# Substitutions in a minibinder against a DUF3291 protein

The target was a DUF3291 domain-containing protein from Alphaproteobacteria.

Target sequence: MIMGPEWENAHAIVQMQEGVQEFDWIHALLHWIEADMGNADYWYRRAGKKRATPSVSAEWTHIATALSGETRH

Starting binder: PPPKKLSRRERLKMRLELLSYMAYDIAIKTGDYSMFRLSLKMLGIEAPADAFDGEDPEATTREYLEMMMAAIERMTSKMPDQ

Folding the sequences together gives this model.
Amino acid sequence: MIMGPEWENAHAIVQMQEGVQEFDWIHALLHWIEADMGNADYWYRRAGKKRATPSVSAEWTHIATALSGETRH
Amino acid sequence: PPPKKLSRRERLKMRLELLSYMAYDIAIKTGDYSMFRLSLKMLGIEAPADAFDGEDPEATTREYLEMMMAAIERMTSKMPDQ
């Protein structure tokens, strides 16, 4: 299921940065948003991350919070 | 294959844009604006508690997304390159 109008823009960005951990992590969430759990699991594995939460909403917040700390600390 | 090398500024800009797009998509698809509001807060953009309760929440949300993209550009343009 296509999630929203900006999904393709986000997907294009992460495809340009395959192999960079933070983008692979976000890539996994993009596939979770579209309910493609096989690809989501693949990209979680590539990123060395696990699903930390039970939902897309909570997972987005988890990832956003974790990555926002890298630049300021 | 190795990714394009991005500066620290470019990486921050791109990931902020990604997370903002995703929060937008989640809000529009599901009606759950909590991530979109967190994105606004992280970028220093204030939105009233009832901002998305009006007559055309999708149009309002698009306006805020545009503000977020502009804020991301301003925020990251102040960073030194690596």

Every structure and binding effect here was predicted, and none was measured.

## Trial 1: Pro3Leu, Leu18Phe and Tyr24Leu

According to the prediction, Pro3Leu, Leu18Phe and Tyr24Leu made the binder far worse at holding the target than the starting design, our baseline. Binder Leu18, on the first helix, had nestled among target Ala10, Ile13, Val14, Phe23 and Ile26. Pro3 had touched target Gln17 and Val20, and Tyr24 target Pro5 and Glu6. No reliable pose emerged. Phenylalanine may have crowded the pocket, but the three effects were inseparable.

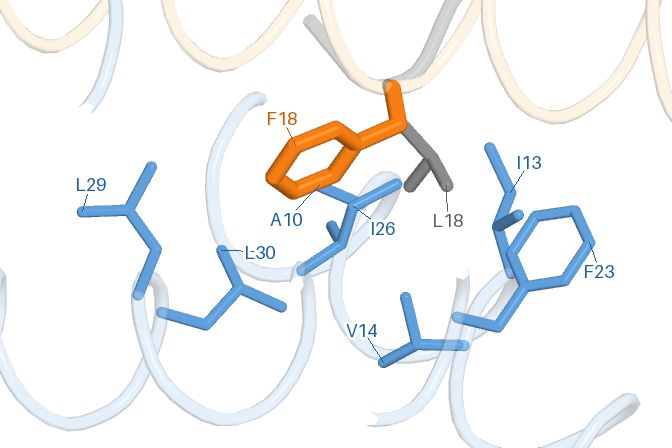
Leu18Phe, with the old side chain gray, the new one orange and target residues, including Ile13, Phe23 and Ile26, blue. Only one of the repeated predictions is pictured each time, with dashes for its possible hydrogen bonds; the text goes by what most predictions agree on, which may be fewer bonds.

## Trial 2: Arg15Phe

Compared with the baseline, the binder carrying Arg15Phe showed a loss of predicted affinity. The arginine had formed salt bridges with target Glu22 and Glu70 and a hydrogen bond to the backbone of target Leu67. A phenyl ring offered neither interaction, which probably explained the loss, although the variant's placement was uncertain.

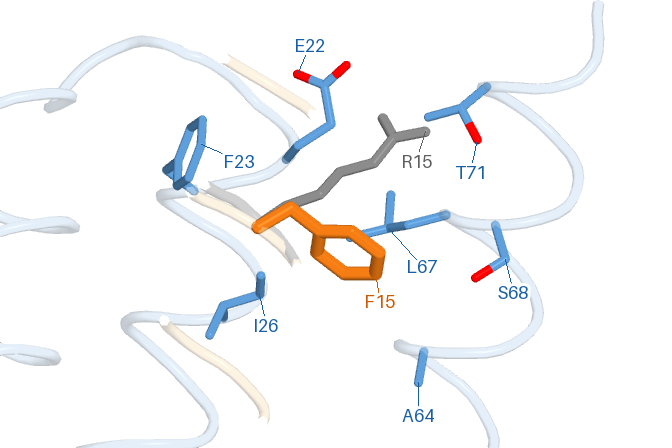
Arg15Phe beside target Glu22, Phe23 and Leu67.

## Trial 3: Pro1His, Met22Arg and Lys29Trp

With Pro1His, Met22Arg and Lys29Trp, the binder was a far weaker predicted hit than the baseline. Pro1 had lacked a steady partner, Lys29 had rested on target Met3, and Met22 had reached target Ile26, Leu29, Leu30, Ile33 and Trp60. Burying a charge in that greasy patch was a plausible cost, but there was no dependable structure to check.

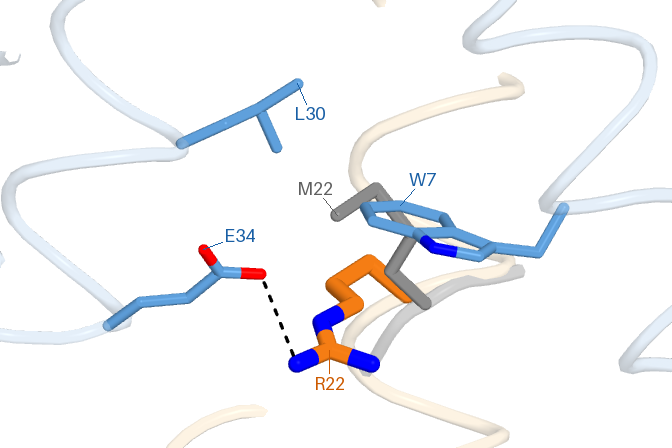
Met22Arg near target Trp7, Leu30 and Glu34, with the old binder laid onto the new pose.

## Trial 4: Lys4Gln, Leu12Ser and Leu18Ile

The modeled complex suggested that Lys4Gln, Leu12Ser and Leu18Ile left binding about unchanged. Position 4 still only grazed the target, and Ser12 gave up leucine's contact with target Thr71. Ile18 kept target Ile13, Phe23 and Ile26 while losing Ala10 and Val14, so the pocket apparently tolerated a similar-sized aliphatic group. The baseline stayed.

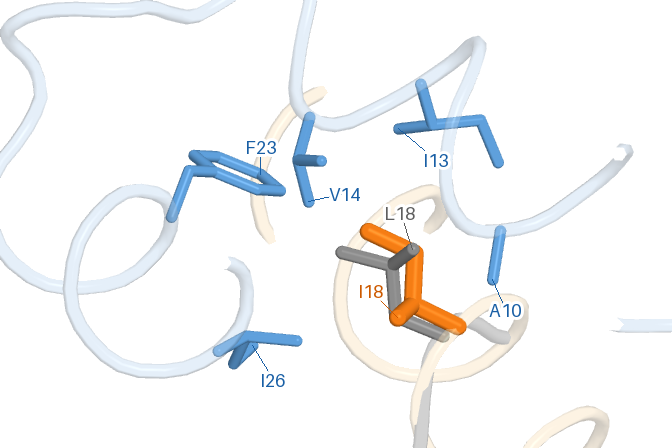
Leu18Ile among target Ala10, Ile13, Val14, Phe23 and Ile26.

## Trial 5: Leu18Ala and Met22Trp

Leu18Ala and Met22Trp were predicted to make the binder far worse at holding the target, and yielded no trustworthy pose. Both original residues had occupied hydrophobic sites. Alanine may have left a hollow beside target Phe23, tryptophan may have been too bulky beside target Trp60, or both.

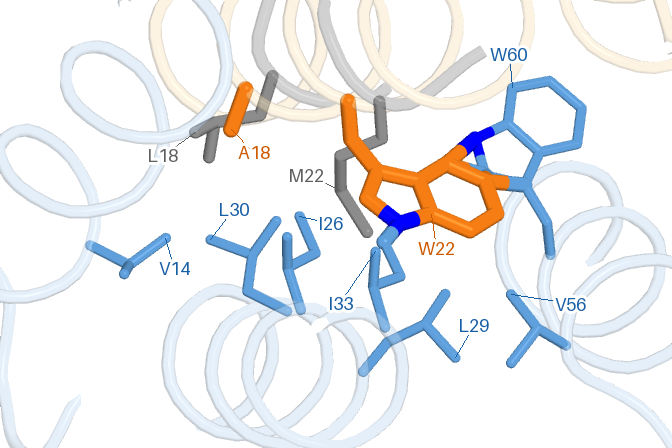
Met22Trp and Leu18Ala with target Val14, Ile26, Leu30 and Trp60.

## Trial 6: Met14Ile

Against the baseline, Met14Ile brought essentially no change in computed affinity and was not kept. Methionine had touched target Ile13 and Phe23, whereas isoleucine reached only Phe23. Binder Arg11 also picked up that ring, while binder Arg15 lost its bridge to target Glu70, suggesting that this particular bridge was dispensable.

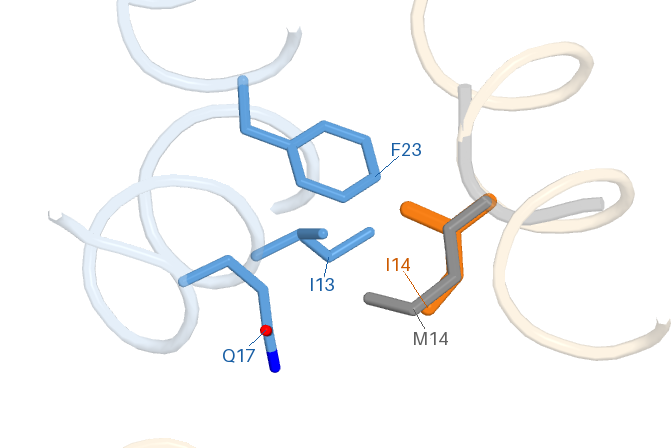
Met14Ile beside target Ile13, Gln17 and Phe23.

## Trial 7: Pro3Thr

The binder with Pro3Thr was a comparable predicted hit to the baseline, which remained in place. Threonine dropped proline's contacts with target Gln17 and Val20, so this loop position seemed to contribute little.

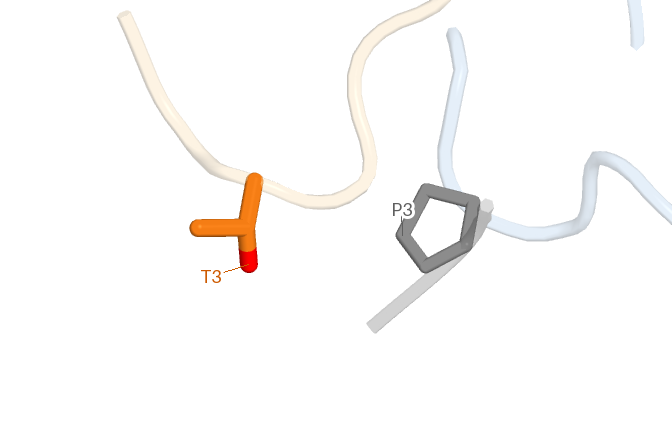
Pro3Thr, with the old binder laid onto the new pose and no target residue close enough to draw.

## Trial 8: Arg11Gln and Asp32Asn

Modeling suggested that Arg11Gln and Asp32Asn loosened binding relative to the baseline. Arg11 had only brushed target Glu22 and Phe23, while Asp32, in a loop, had hydrogen-bonded to target Ser57. Each substitution removed a charge, perhaps weakening these interactions, but the pose was uncertain and neither could be singled out.

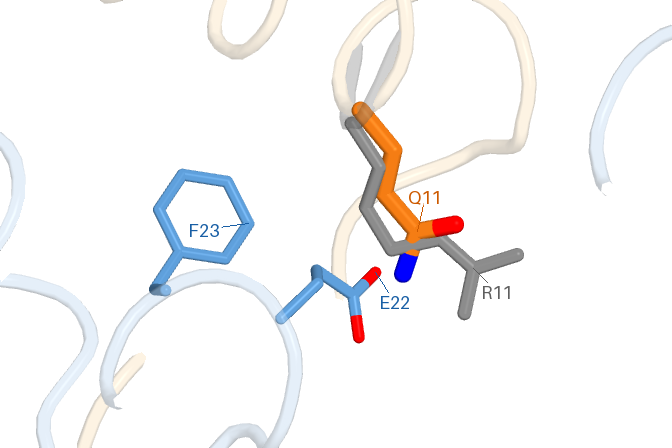
Arg11Gln near target Glu22 and Phe23.

## Trial 9: Leu19Val

According to the prediction, Leu19Val made the binder worse at holding the target. Like leucine, valine lay against target Trp60 and Ala64, with its backbone hydrogen-bonded to Trp60. The contacts therefore did not explain the loss; perhaps the shorter side chain fitted less snugly.

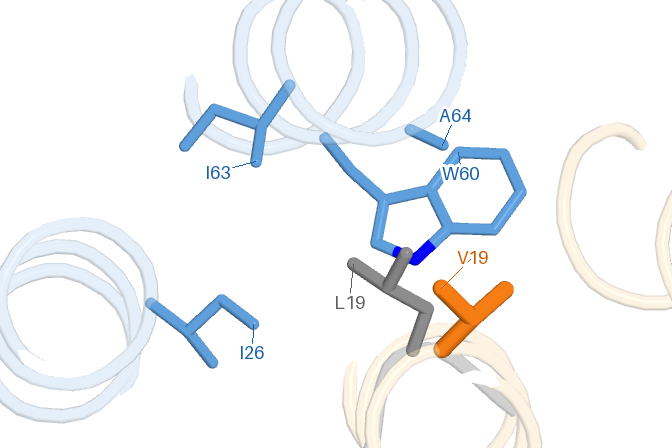
Leu19Val with target Ile26, Trp60, Ile63 and Ala64.

## Trial 10: Leu18Glu and Leu65His

Compared with the baseline, the binder carrying Leu18Glu and Leu65His showed a large loss of predicted affinity and could not be placed reliably. Leu65, on the third helix, had leaned on target Glu6. Its replacement may have mattered, though a carboxylate in Leu18's hydrophobic pocket seemed the likelier problem.

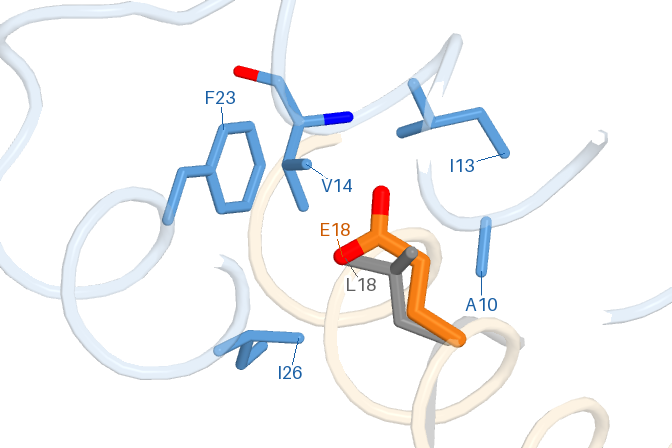
Leu18Glu among target Ile13, Val14, Phe23 and Ile26.

## Trial 11: Asp25Glu

The binder with Asp25Glu was a far stronger predicted hit and became the baseline. Aspartate had hydrogen-bonded to the backbone of target Glu6 and Trp7, at the start of a helix. Glutamate kept both bonds and added one to the backbone of target Gly4.

Why might one methylene have mattered? The exposed amides at a helix's beginning generally suit a carboxylate, and the longer side chain probably reached them more comfortably. The gain came despite the like charge of target Glu6 nearby and the loss of binder Arg15's bridge to target Glu70.

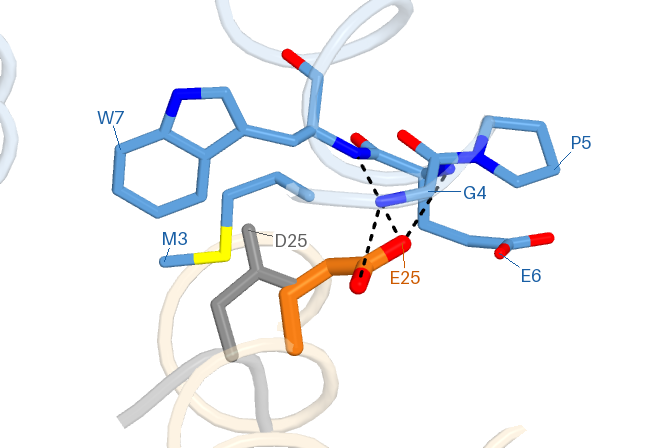
Asp25Glu beside target Gly4, Glu6 and Trp7.

## Trial 12: Met14Leu and Met35Arg

The modeled complex suggested that Met14Leu and Met35Arg tightened binding, and both were carried forward. Leu14 preserved the contacts with target Ile13 and Phe23. Arg35, on the second helix, still lay against target Ser57 and Trp60, adding hydrogen bonds to the Ser57 backbone and target Thr61. Binder Tyr21 also gained one to target Asn9. These bonds may have helped, but neither substitution was tested alone.

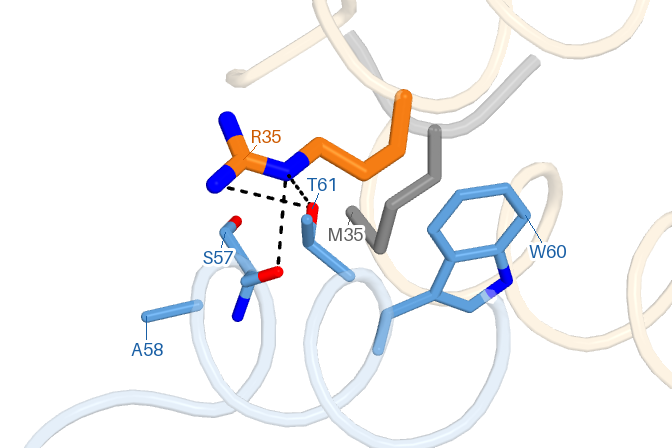
Met35Arg with target Ser57, Trp60 and Thr61.

## Trial 13: Met22Trp and Tyr24Lys

Met22Trp and Tyr24Lys were predicted to leave the binder far worse than the new baseline at holding the target. Met22 had sat against target Ile26, Leu29, Ile33 and Trp60, and Tyr24 against target Glu6. Once again, a variant with Trp22 lacked a credible pose, consistent with crowding, although the lysine could have contributed.

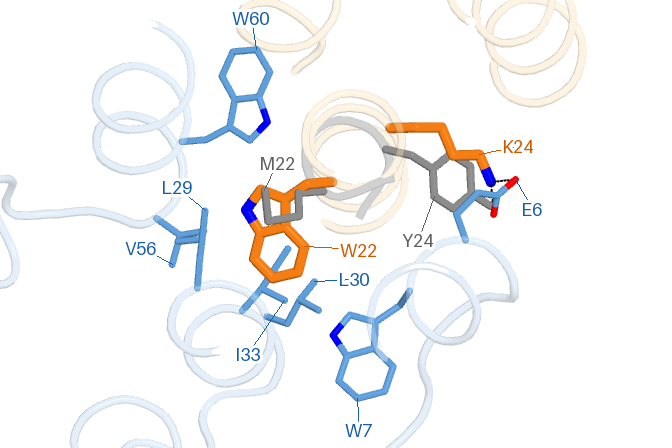
Met22Trp and Tyr24Lys with target Glu6, Leu29, Ile33 and Trp60.

## Trial 14: Met22Thr, Tyr24Thr and Arg35Ala

The binder carrying Met22Thr, Tyr24Thr and Arg35Ala showed a gain in computed affinity over the baseline and replaced it. Thr22 traded methionine's broad hydrophobic contact for a touch on target Leu30 and a hydrogen bond to target Trp60. Thr24 stayed against target Glu6. Ala35 still met Trp60 but surrendered arginine's hydrogen bonds, which evidently were not essential.

Elsewhere, binder Lys29 gained a bond to the backbone of target Ile2, and binder Glu25 regained one to target Gly4 while losing that to Trp7. The credit belonged to the combination.

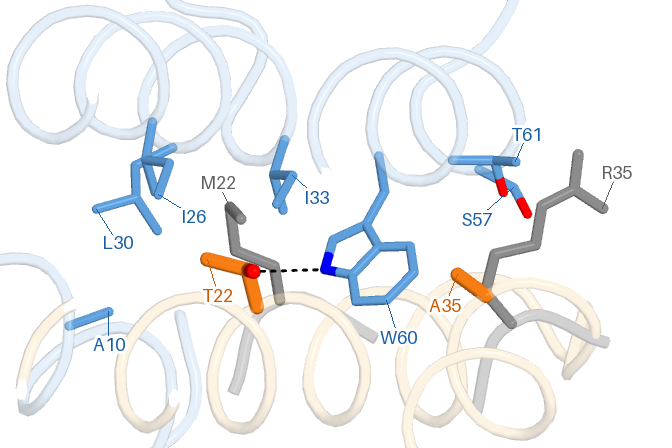
Met22Thr and Arg35Ala with target Leu30, Ser57, Trp60 and Thr61.

## Trial 15: Leu19Phe, Tyr21Gln and Arg62Pro

With Leu19Phe, Tyr21Gln and Arg62Pro, the binder was a far weaker predicted hit than the baseline, and its pose shifted. Phe19 lost target Ala64 and the backbone bond to target Trp60. Gln21 kept none of tyrosine's contacts with target Glu6, Asn9, Ala10 and Ile13. Pro62 removed a salt bridge to target Glu6 and may also have distorted the binder's third helix.

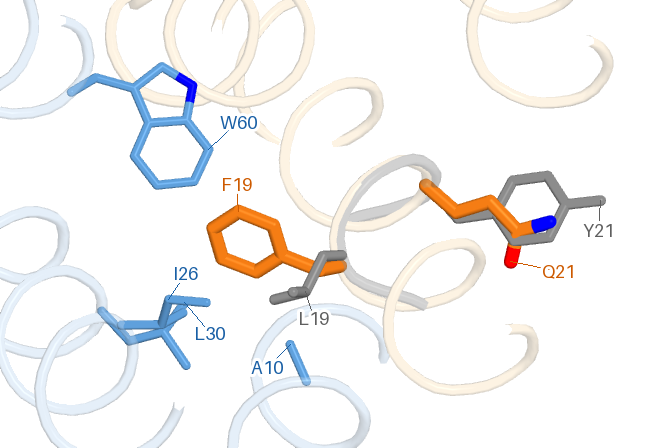
Leu19Phe and Tyr21Gln near target Ala10, Ile26 and Trp60, with the old binder laid onto the new pose.

## Trial 16: Arg11Leu and Lys29Arg

The modeled complex suggested that Arg11Leu and Lys29Arg hardly changed binding, and neither was kept. Leu11 exchanged target Val20 and a salt bridge with target Glu22 for contact with target Phe23. Arg29 lost the bond to target Ile2 but touched target Met1 as well as Met3. These trades may have been minor, or may have canceled out.

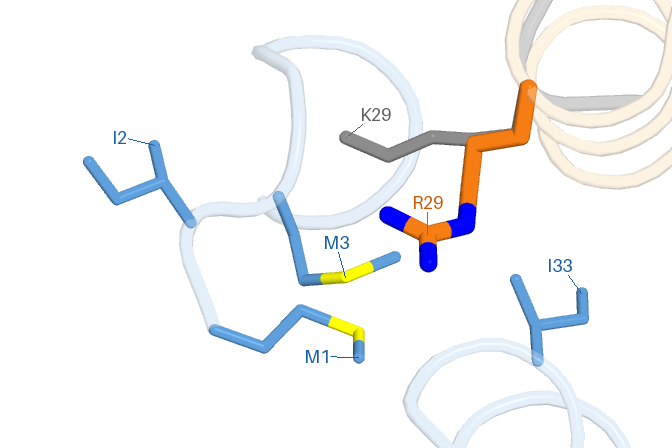
Lys29Arg near target Met1, Ile2 and Met3.

## Asp25Glu, Met14Leu, Met22Thr, Tyr24Thr and Met35Ala together

The best design overall came from trial 14. With these five substitutions, it was predicted to bind far better than the start, through a confidently modeled interface.

Final binder: PPPKKLSRRERLKLRLELLSYTATEIAIKTGDYSAFRLSLKMLGIEAPADAFDGEDPEATTREYLEMMMAAIERMTSKMPDQ

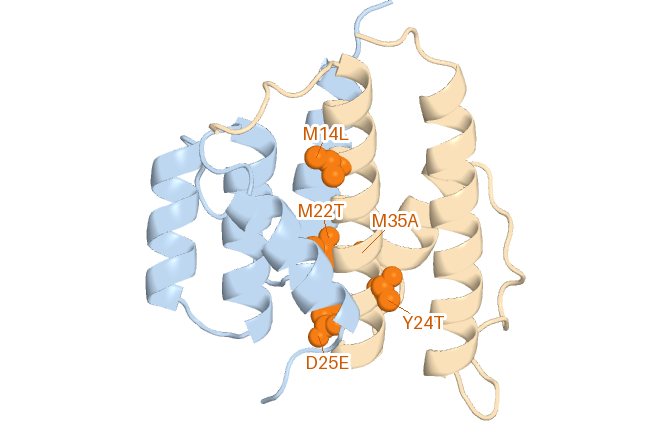
The whole final complex, with the target pale blue, the binder pale orange and side chains that differ from the start as orange spheres.

So what did this target want? The predictions favored a helix presenting medium-sized aliphatic side chains: binder positions 14 and 18 against target Ile13 and Phe23, and leucine at 19 against target Trp60 and Ala64. Binder Ala23, Ile26 and Leu38 added packing around Trp60. The clearest single preference was glutamate at binder position 25, reaching the backbone at the start of the target's first helix.

Around that core, the favored design kept binder Arg15 paired with target Glu22, binder Tyr21 and Arg62 against target Glu6, and binder Asp32 bonded to target Ser57. Binder position 22 accepted methionine or threonine, and position 35 took large or small side chains.

The predictions disfavored phenylalanine at binder position 15 and valine at 19. Less directly, since these came only in combinations, they argued against charge or aromatic bulk at 18 and 22, alanine at 18, and proline at 62.